# Recognizing a YggL family protein with a minibinder

A binder for this site must meet several kinds of chemistry at once. The target, a YggL family protein from an unclassified Caballeronia, presents β-strands with small or nonpolar side chains, a helix mixing acidic and oily residues, and loops bearing charges and a tryptophan. The problem is to cover the nonpolar surface while leaving nearby polar groups with partners or access to water.

Target sequence: MAKNYNRRQRKKLHLGEFQELVFRARAQLVQALDAEQIDILIDTFLEECVEANGMLVCGGINEDGLAFCVQSERLRGSATDSQREIMRQWLEGRPEFIDIEISALMDGWYGYPDD

Starting 94-residue minibinder: LRRSEAARELLRRIAEAGGGAPVELPEGYEETTIEVAGRTVRVFAKKGLDVDYKRLARRIARVLEFDPNFTPDKRNPNPYPVPGPLVFFQLVPQ

The predicted pose of the binder on its target:
């Protein structure tokens, strides 16, 4: 049975209008990169794709590829489908990546249980 | 580079430590430990940055659900910006 929450409860629990939507991005590296190449790639990604387009990311890159949770830069804001498309296009435009996966928007606090 | 010299140096030290050894913090950084999905996570953040650790833990959980074996390599630990200046984290080996 669903609980009725007032506005204060919804804000505290991040429900309803206080939901924060995120998406996840994953890609494989075509081939291993040295530390300097990785450092440059990350800086370029953060500047051109993430920060320029109102996103923040949580994740990283390793010898296998990258994986990130992507959120809005706005406090309590939601990521958007436009940002999903921007990130997909940026990754597809780089020669370093293959097998690019961009998830649908999902709840950043509660996720969606994997059934 | 967009990251400051201190941020780049911190990342090198985090990579050398591999998650299990102490890290000498450059000026302006502090370390905190949080728990995410049963994993211990070291978080390195600039002093004075108001990090929402509950939100951060949920975002880290979203990554771990996505790739439960995800581990930053020694050369490139996770350089994650989370509200404001850069915040880095590293999984502690079990």
């Amino acid at each position: 049975m669903a609980k009725n929450y007032n506005r204060r409860q919804r804000k505290k629990l991040h429900l309803g209008e206080f939901q924060e939507l995120v998406f996840r991005a994953r890609a494989q590296l075509v081939q291993a990169l040295d530390a300097e190449q990785i450092d440059i790639l990350i800086d370029t990604f953060l500047e051109e794709c993430v920060e320029a387009n109102g996103m923040l990311v949580c994740g990283g890159i390793n010898e296998d590829g990258l994986a990130f949770c992507v959120q809005s830069e706005r406090l309590r804001g939601s990521a958007t489908d436009s940002q999903r498309e921007i990130m997909r296009q940026w990754l597809e435009g780089r020669p370093e990546f293959i097998d690019i996966e961009i998830s649908a928007l999902m709840d950043g606090w509660y996720g969606y249980p994997d059934d | 580079l967009r990251r400051s010299e201190a941020a780049r140096e911190l990342l090198r030290r985090i990579a050398e430590a591999g998650g299990g050894a102490p890290v000498e913090l450059p000026e302006g950084y502090e370390e905190t430990t949080i728990e995410v999905a049963g994993r211990t996570v070291r978080v390195f953040a600039k002093k004075g940055l108001d990090v929402d650790y509950k939100r951060l833990a949920r975002r880290i959980a979203r990554v771990l659900e996505f790739d439960p074996n995800f581990t930053p390599d020694k050369r490139n630990p996770n350089p994650y910006p989370v509200p404001g200046p850069l915040v880095f984290f590293q999984l502690v080996p079990q």

Structures and outcomes alike are computed rather than measured, with each effect on binding judged from a model's assessment of the predicted interface. All mutations are in the binder, and each design is built from and compared with the best design so far.

## 1. E65W/P81K

E65W/P81K brings a large predicted loss. In the starting binder, E65 in helix 2 forms a salt bridge with target R24, and loop residue P81 rests against target L46. Tryptophan cannot supply that negative charge, and lysine puts a positive one near an oily patch. Either could be costly, but the variant cannot be placed reliably on the target, so its contacts are unknown. Both mutations are dropped.

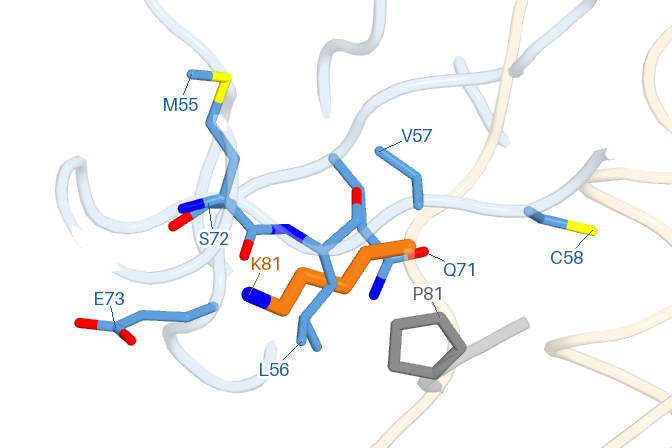
P81K near target L56, V57 and C58, with the variant laid onto the earlier pose; in close-ups the old side chain is gray, the new one orange and the target blue. Only one of the repeated predictions is pictured each time, with dashes for its possible hydrogen bonds; a bond that most other predictions lack is treated as absent in the text.

## 2. L56M/P77Y

With L56M/P77Y, predicted affinity increases sharply. The contacts at these positions explain little: M56 in helix 2 gives up leucine's faint touch on target C58, and Y77 in strand 3 only grazes target G59 and G60, where proline had no lasting partner. Elsewhere, binder F66 reaches target S103 and binder P79 reaches target C58. Replacing proline frees a backbone NH and may help the strand settle, though neither mutation is tested alone. Both are carried forward.

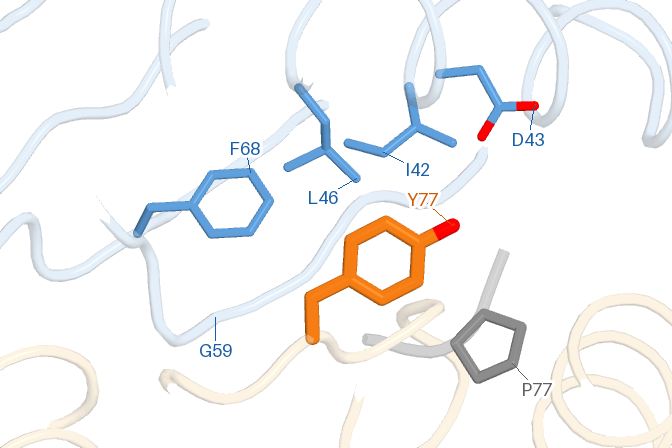
P77Y near target I42, G59 and F68, with the old binder laid onto the new pose.

## 3. V63S/D67Q

The V63S/D67Q design is predicted to bind far worse. V63 in helix 2 lies against target A67, F68 and C69, whereas the smaller, polar serine just brushes C58 and C69. In the following loop, D67 pairs with target R26 and touches A67; neutral glutamine keeps neither contact. Lost nonpolar cover and a lost salt bridge are both plausible causes, and the pair is discarded.

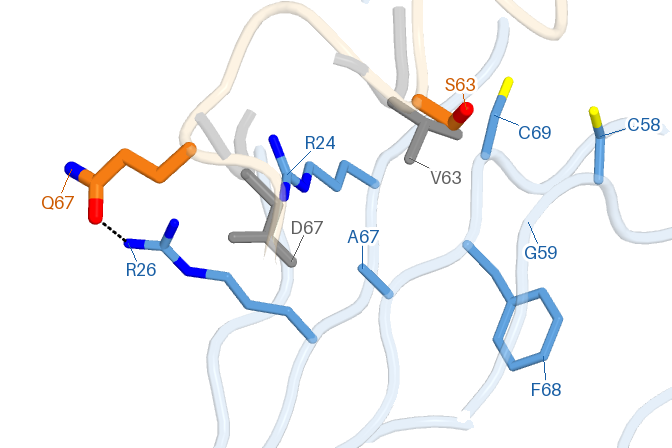
V63S and D67Q beside target R26, A67, F68 and C69.

## 4. K54E/T71S/P79F

K54E/T71S/P79F gives a predicted gain. Binder position 54 touches target W109 before and after, and position 71 has no regular partner in either form. The visible change is in strand 3: P79 met target C58, but F79 reaches I42, L46 and F68 and makes a backbone hydrogen bond with G59. An oily side chain on a backbone able to pair with the target's strand is the likeliest explanation, although it is not isolated. All three mutations are kept.

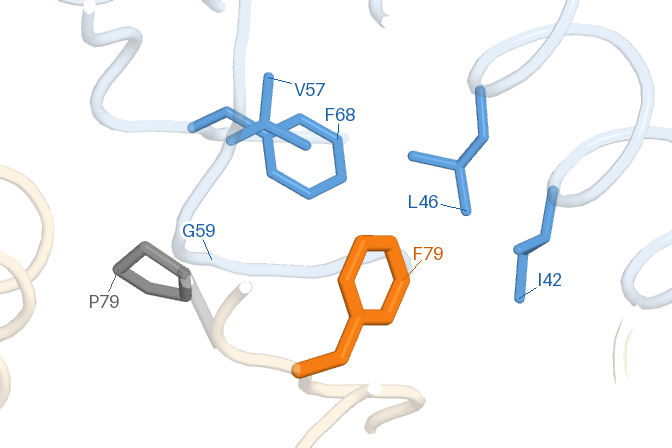
P79F among target I42, L46, G59 and F68, with the old binder laid onto the new pose.

## 5. R75M/P81I

R75M/P81I leaves predicted affinity about the same. Binder position 75 bonds to target E63 through its backbone, which methionine does as readily as arginine. I81 keeps proline's contacts with target L56 and V57, loses C58 and adds a backbone hydrogen bond with V57. The new bond brings no net benefit in this combination, and neither mutation is retained.

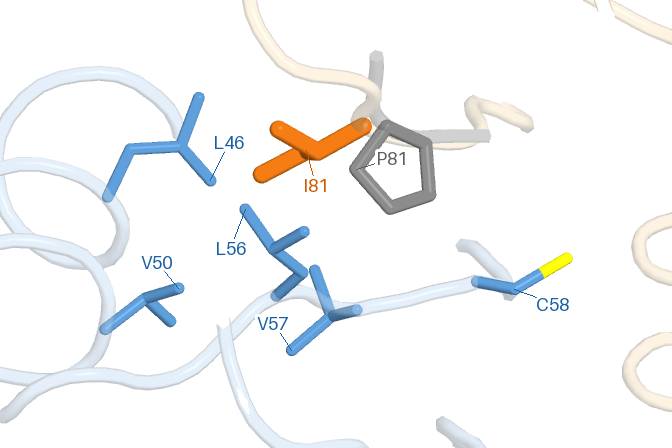
P81I beside target L56, V57 and C58.

## 6. F79M/L86Y

The predicted effect of F79M/L86Y is neutral. M79 preserves the backbone bond to target G59 and the contacts with I42 and L46, but misses F68. In a binder loop, Y86 sits more firmly on target L46 than leucine did and hydrogen-bonds to E51. These changes may offset each other or simply matter little. The best design so far stands.

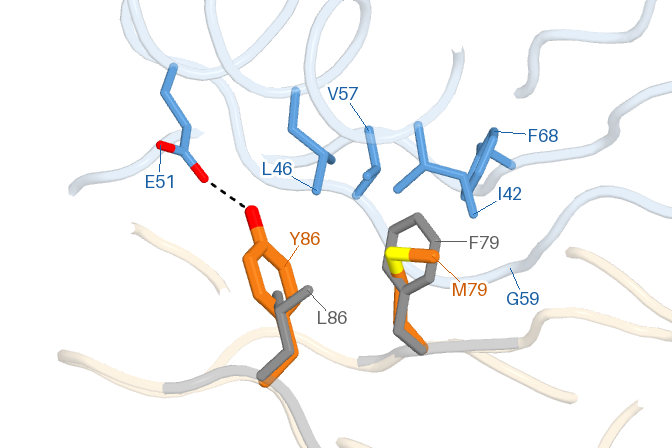
F79M and L86Y near target I42, L46, E51 and F68.

## 7. R62L/P81V

The modelled interaction gets stronger with R62L/P81V. In helix 2, leucine retains arginine's contacts with target C69, M106 and G108, gives up its hydrogen bonds to the G108 and W109 backbone, and gains a backbone bond to R24. Nearby, binder E65 regains its salt bridge with target R24. V81 bonds to the backbone of target V57, much as I81 did without a net gain. That points tentatively to position 62, where removing a positive charge near target R24 may help. Both mutations are carried forward.

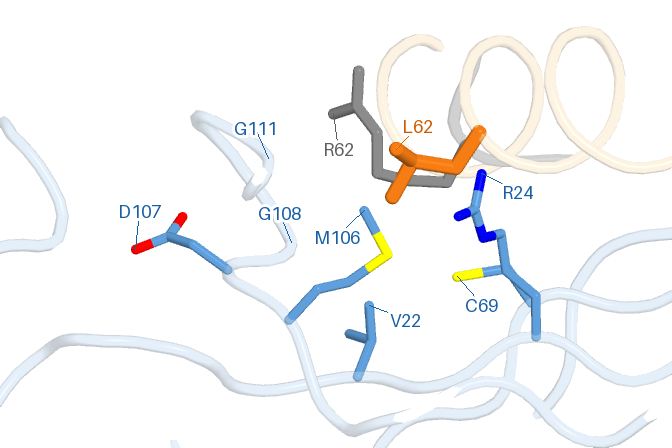
R62L among target R24, C69, M106 and G108.

## 8. R3L/I34L/V81T

R3L/I34L/V81T makes no clear difference to predicted binding. Leucine abandons the salt bridges from binder R3 to target D39 and D43, though binder R8 picks up D39 and may compensate. Position 34 stays out of the interface. T81 keeps the backbone pairing with target V57 and trades valine's nonpolar contacts for a further hydrogen bond to that backbone. The mutations are set aside.

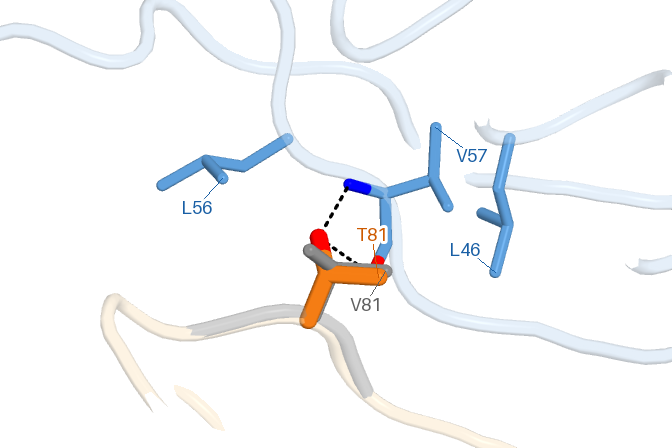
V81T beside target L46, L56 and V57.

## 9. R12V/R55N

Predicted affinity holds steady with R12V/R55N. In helix 1, valine loses arginine's contact with target A35. In helix 2, R55 pairs with target E20 but also lies near the like-charged R76; N55 sheds both interactions, hydrogen-bonds to Q71 and stays against W109. Losing an attraction together with a repulsion may roughly balance. Neither mutation is adopted.

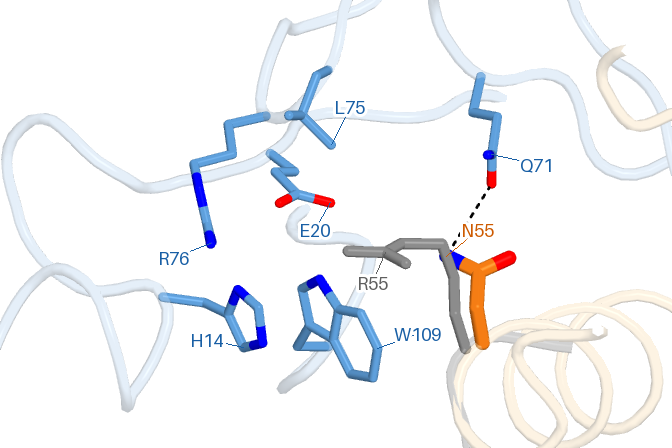
R55N near target E20, Q71, R76 and W109.

## 10. L1R/E54R/R55G

L1R/E54R/R55G produces neither a predicted gain nor a loss. R1 makes a backbone bond to target E51, which leucine only skimmed. Binder position 54 still meets target W109 despite the charge reversal. G55 has no side chain to reach target E20 and scarcely meets W109, again suggesting that binder R55 is dispensable. The best design so far is unchanged.

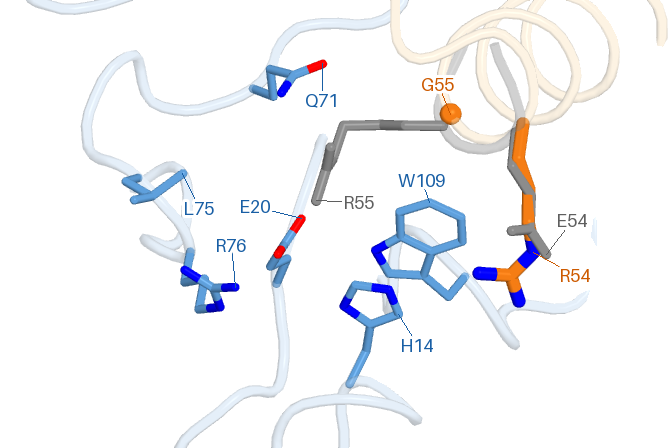
R55G and E54R near target E20, R76 and W109.

## 11. R75K/V81T

R75K/V81T is predicted to bind about equally well. K75 keeps the backbone bond to target E63, as methionine did. T81 again exchanges nonpolar contact with target L56 and V57 for an added hydrogen bond to the V57 backbone. Threonine shares valine's branched shape, which may explain the easy exchange. Neither mutation is kept.

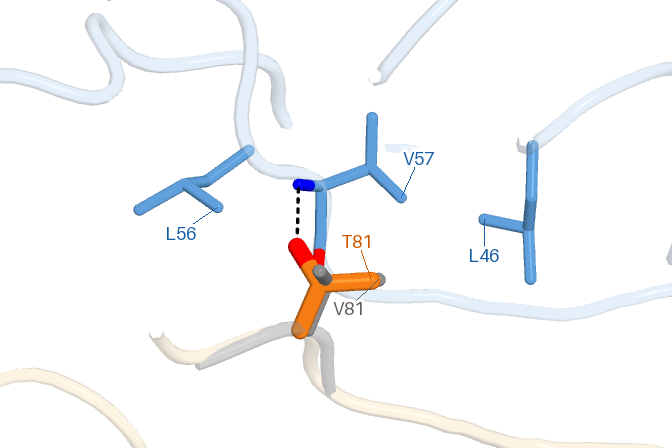
V81T next to target L56 and V57.

## 12. L62Y/F79I/Y80F

For L62Y/F79I/Y80F, the modelled interaction is essentially unchanged. Y62 extends leucine's contacts to target V22 and hydrogen-bonds to the backbone of D107 and G111, while binder F66 loses its backbone bond to target R26. I79 holds target G59, L46 and F68 but leaves I42, which binder Y77 now touches. F80 covers target C58 as tyrosine did, so the hydroxyl appears unnecessary. The set is not carried forward.

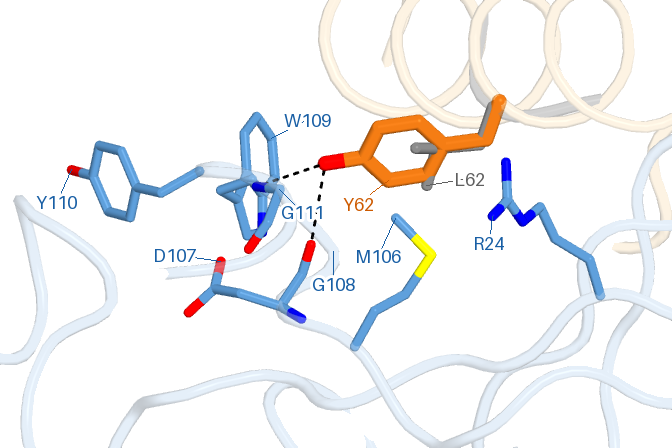
L62Y near target R24, M106, D107, G108 and G111.

## 13. L1M/F79V

L1M/F79V has no appreciable predicted effect and is not retained. M1 settles against target E51 and bonds to it through the backbone. The short V79 keeps target F68 and the backbone bond with G59 but no longer reaches I42 or L46, which binder Y77 and V81, respectively, take up. Neighbors seem able to cover for a smaller side chain here.

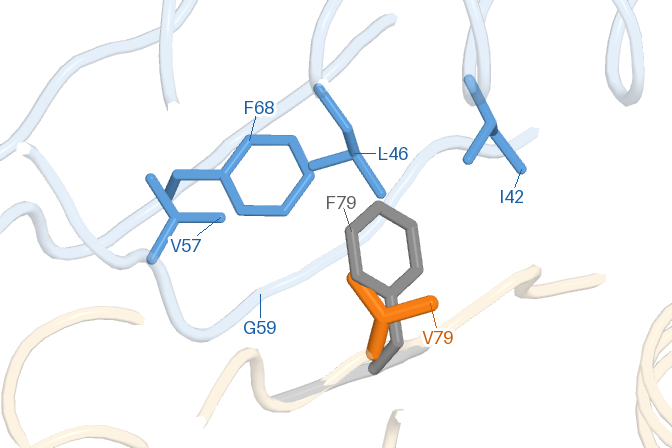
F79V near target I42, L46, G59 and F68.

## 14. N76H/Y77Q

With N76H/Y77Q, predicted affinity decreases. Binder N76 hydrogen-bonds to target N62, whereas histidine merely leans on it. In the best design so far, Y77 lies against target I38 and pairs with the I61 backbone; glutamine keeps the pairing but shifts to I42. Binder N69 also loses its hold on target N62 and D64. The lost polar bonds or the missing aromatic ring could be responsible, and both mutations are dropped.

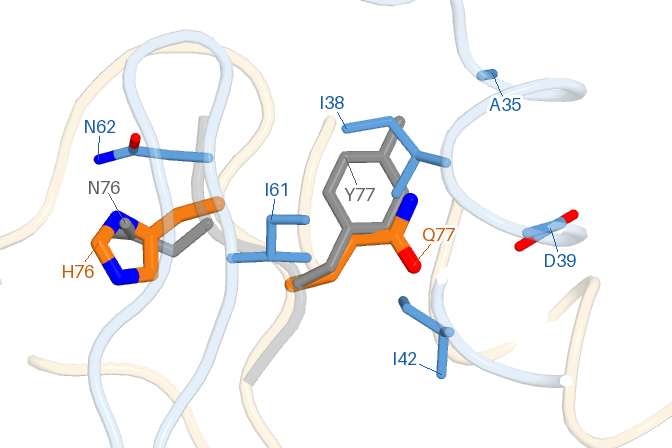
Y77Q and N76H near target I38, I42, I61 and N62.

## 15. L62Q/F66W/N78S

The L62Q/F66W/N78S design is predicted to bind much as before. Q62 leaves target C69 and M106 but hydrogen-bonds to the D107 backbone. At the end of helix 2, W66 keeps phenylalanine's contacts, adds target I102 and bonds to the A25 backbone, so this surface seems to have room for a larger ring. S78, like asparagine, only skims the target. None is adopted.

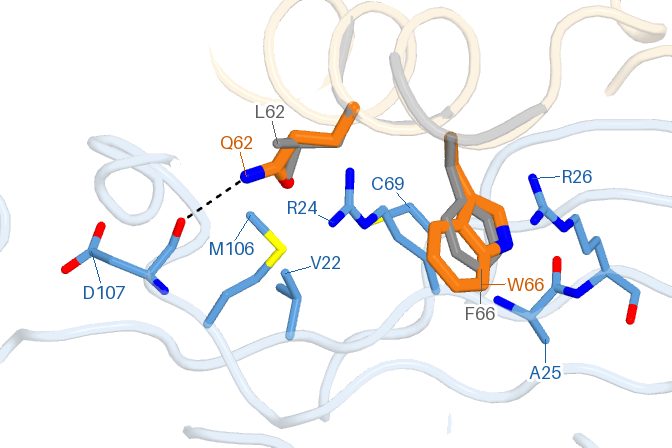
F66W and L62Q near target R24, A25, R26 and D107.

## 16. R59Y/E65D

R59Y/E65D leaves the modelled interaction at about the same strength. Tyrosine forfeits the salt bridge from binder R59 to target E20 and the hydrogen bonds to Q71 and G108, yet still covers V22, C58 and C69. The shorter D65 loses its salt bridge with target R24. Neither ion pair appears essential, and covering the surface may be the main job of position 59. The best design so far remains.

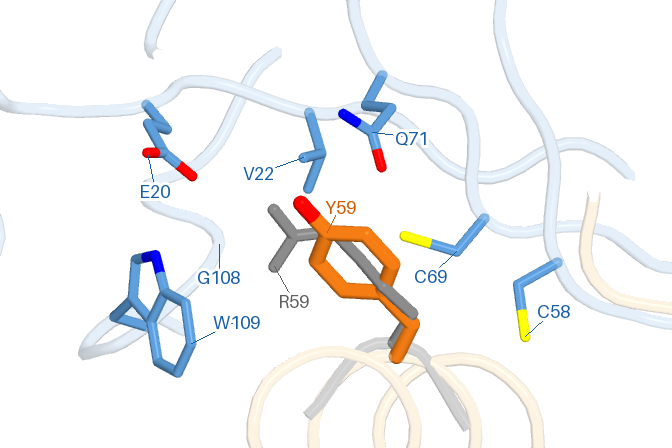
R59Y among target E20, V22, C58, C69 and Q71.

## 17. R58K/L62M

Predicted binding is little changed by R58K/L62M. K58 stays against target W109 without arginine's hydrogen bond to its backbone. M62 reproduces leucine's contacts with target R24, C69, M106 and G108, as might be expected of a similarly sized nonpolar side chain. Neither mutation is taken forward.

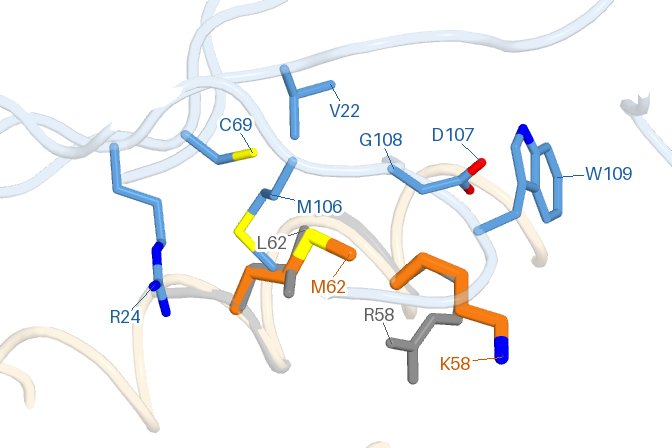
L62M and R58K near target R24, C69, M106 and W109.

## 18. E54D/L62N/N69P

E54D/L62N/N69P also has a neutral predicted effect and is set aside. D54 still touches target W109. Asparagine at binder position 62 keeps target R24 and C69, loses M106 and hydrogen-bonds to the G108 backbone. In the loop, P69 preserves the backbone bond to target N62 and trades contact with D64 for N62, G65 and L66. Position 62 evidently accepts both polar and nonpolar neutral residues.

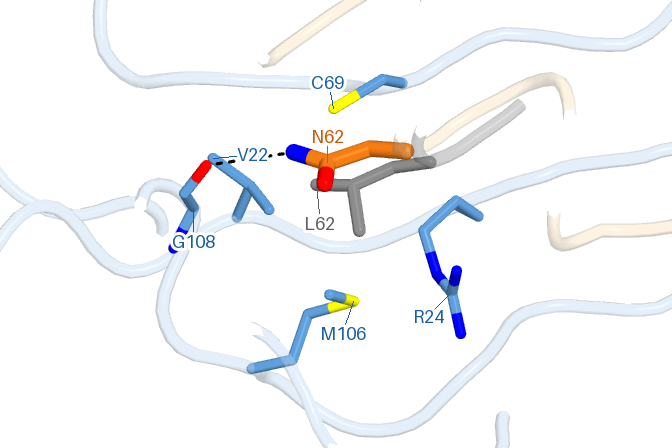
L62N among target R24, C69, M106 and G108.

## What the target asks of a binder

The best overall is design 7, which carries K54E/L56M/R62L/T71S/P77Y/P79F/P81V. It is predicted to bind far better than the starting binder, and its interface is modelled with confidence.

Final sequence: LRRSEAARELLRRIAEAGGGAPVELPEGYEETTIEVAGRTVRVFAKKGLDVDYERMARRIALVLEFDPNFSPDKRNYNFYVVPGPLVFFQLVPQ

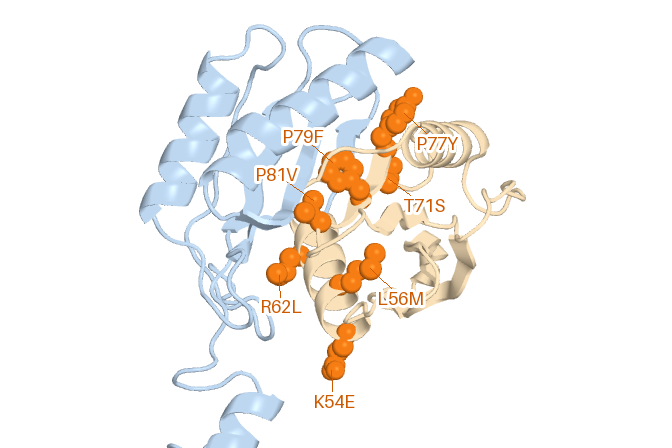
The final complex, with the target pale blue, the binder pale orange and side chains that differ from the start as orange spheres.

The predictions favor a binder that pairs with the target's strand while laying a helix across the neighboring surface. Binder positions 77, 79 and 81 make backbone hydrogen bonds with target I61, G59 and V57, and the improved designs replace proline at these positions, always alongside other mutations. Tyrosine is favored at 77, a nonpolar residue (phenylalanine, methionine, isoleucine or valine) at 79, and valine or threonine at 81.

On helix 2, the predictions favor valine at 63 against target A67, F68 and C69, an aromatic ring at 66 over R24 to R26, and a long or aromatic side chain at 59. Position 62 does well with an uncharged residue of almost any size tried, with arginine probably less suitable. Positions 3, 54, 55 and 75 tolerate changes in charge.

The combinations to avoid are V63S/D67Q, E65W/P81K and, less severely, N76H/Y77Q. Because blame within each pair is unresolved, the predictions favor keeping V63 with D67 and N76 with Y77, and keeping tryptophan out of position 65 and lysine out of position 81.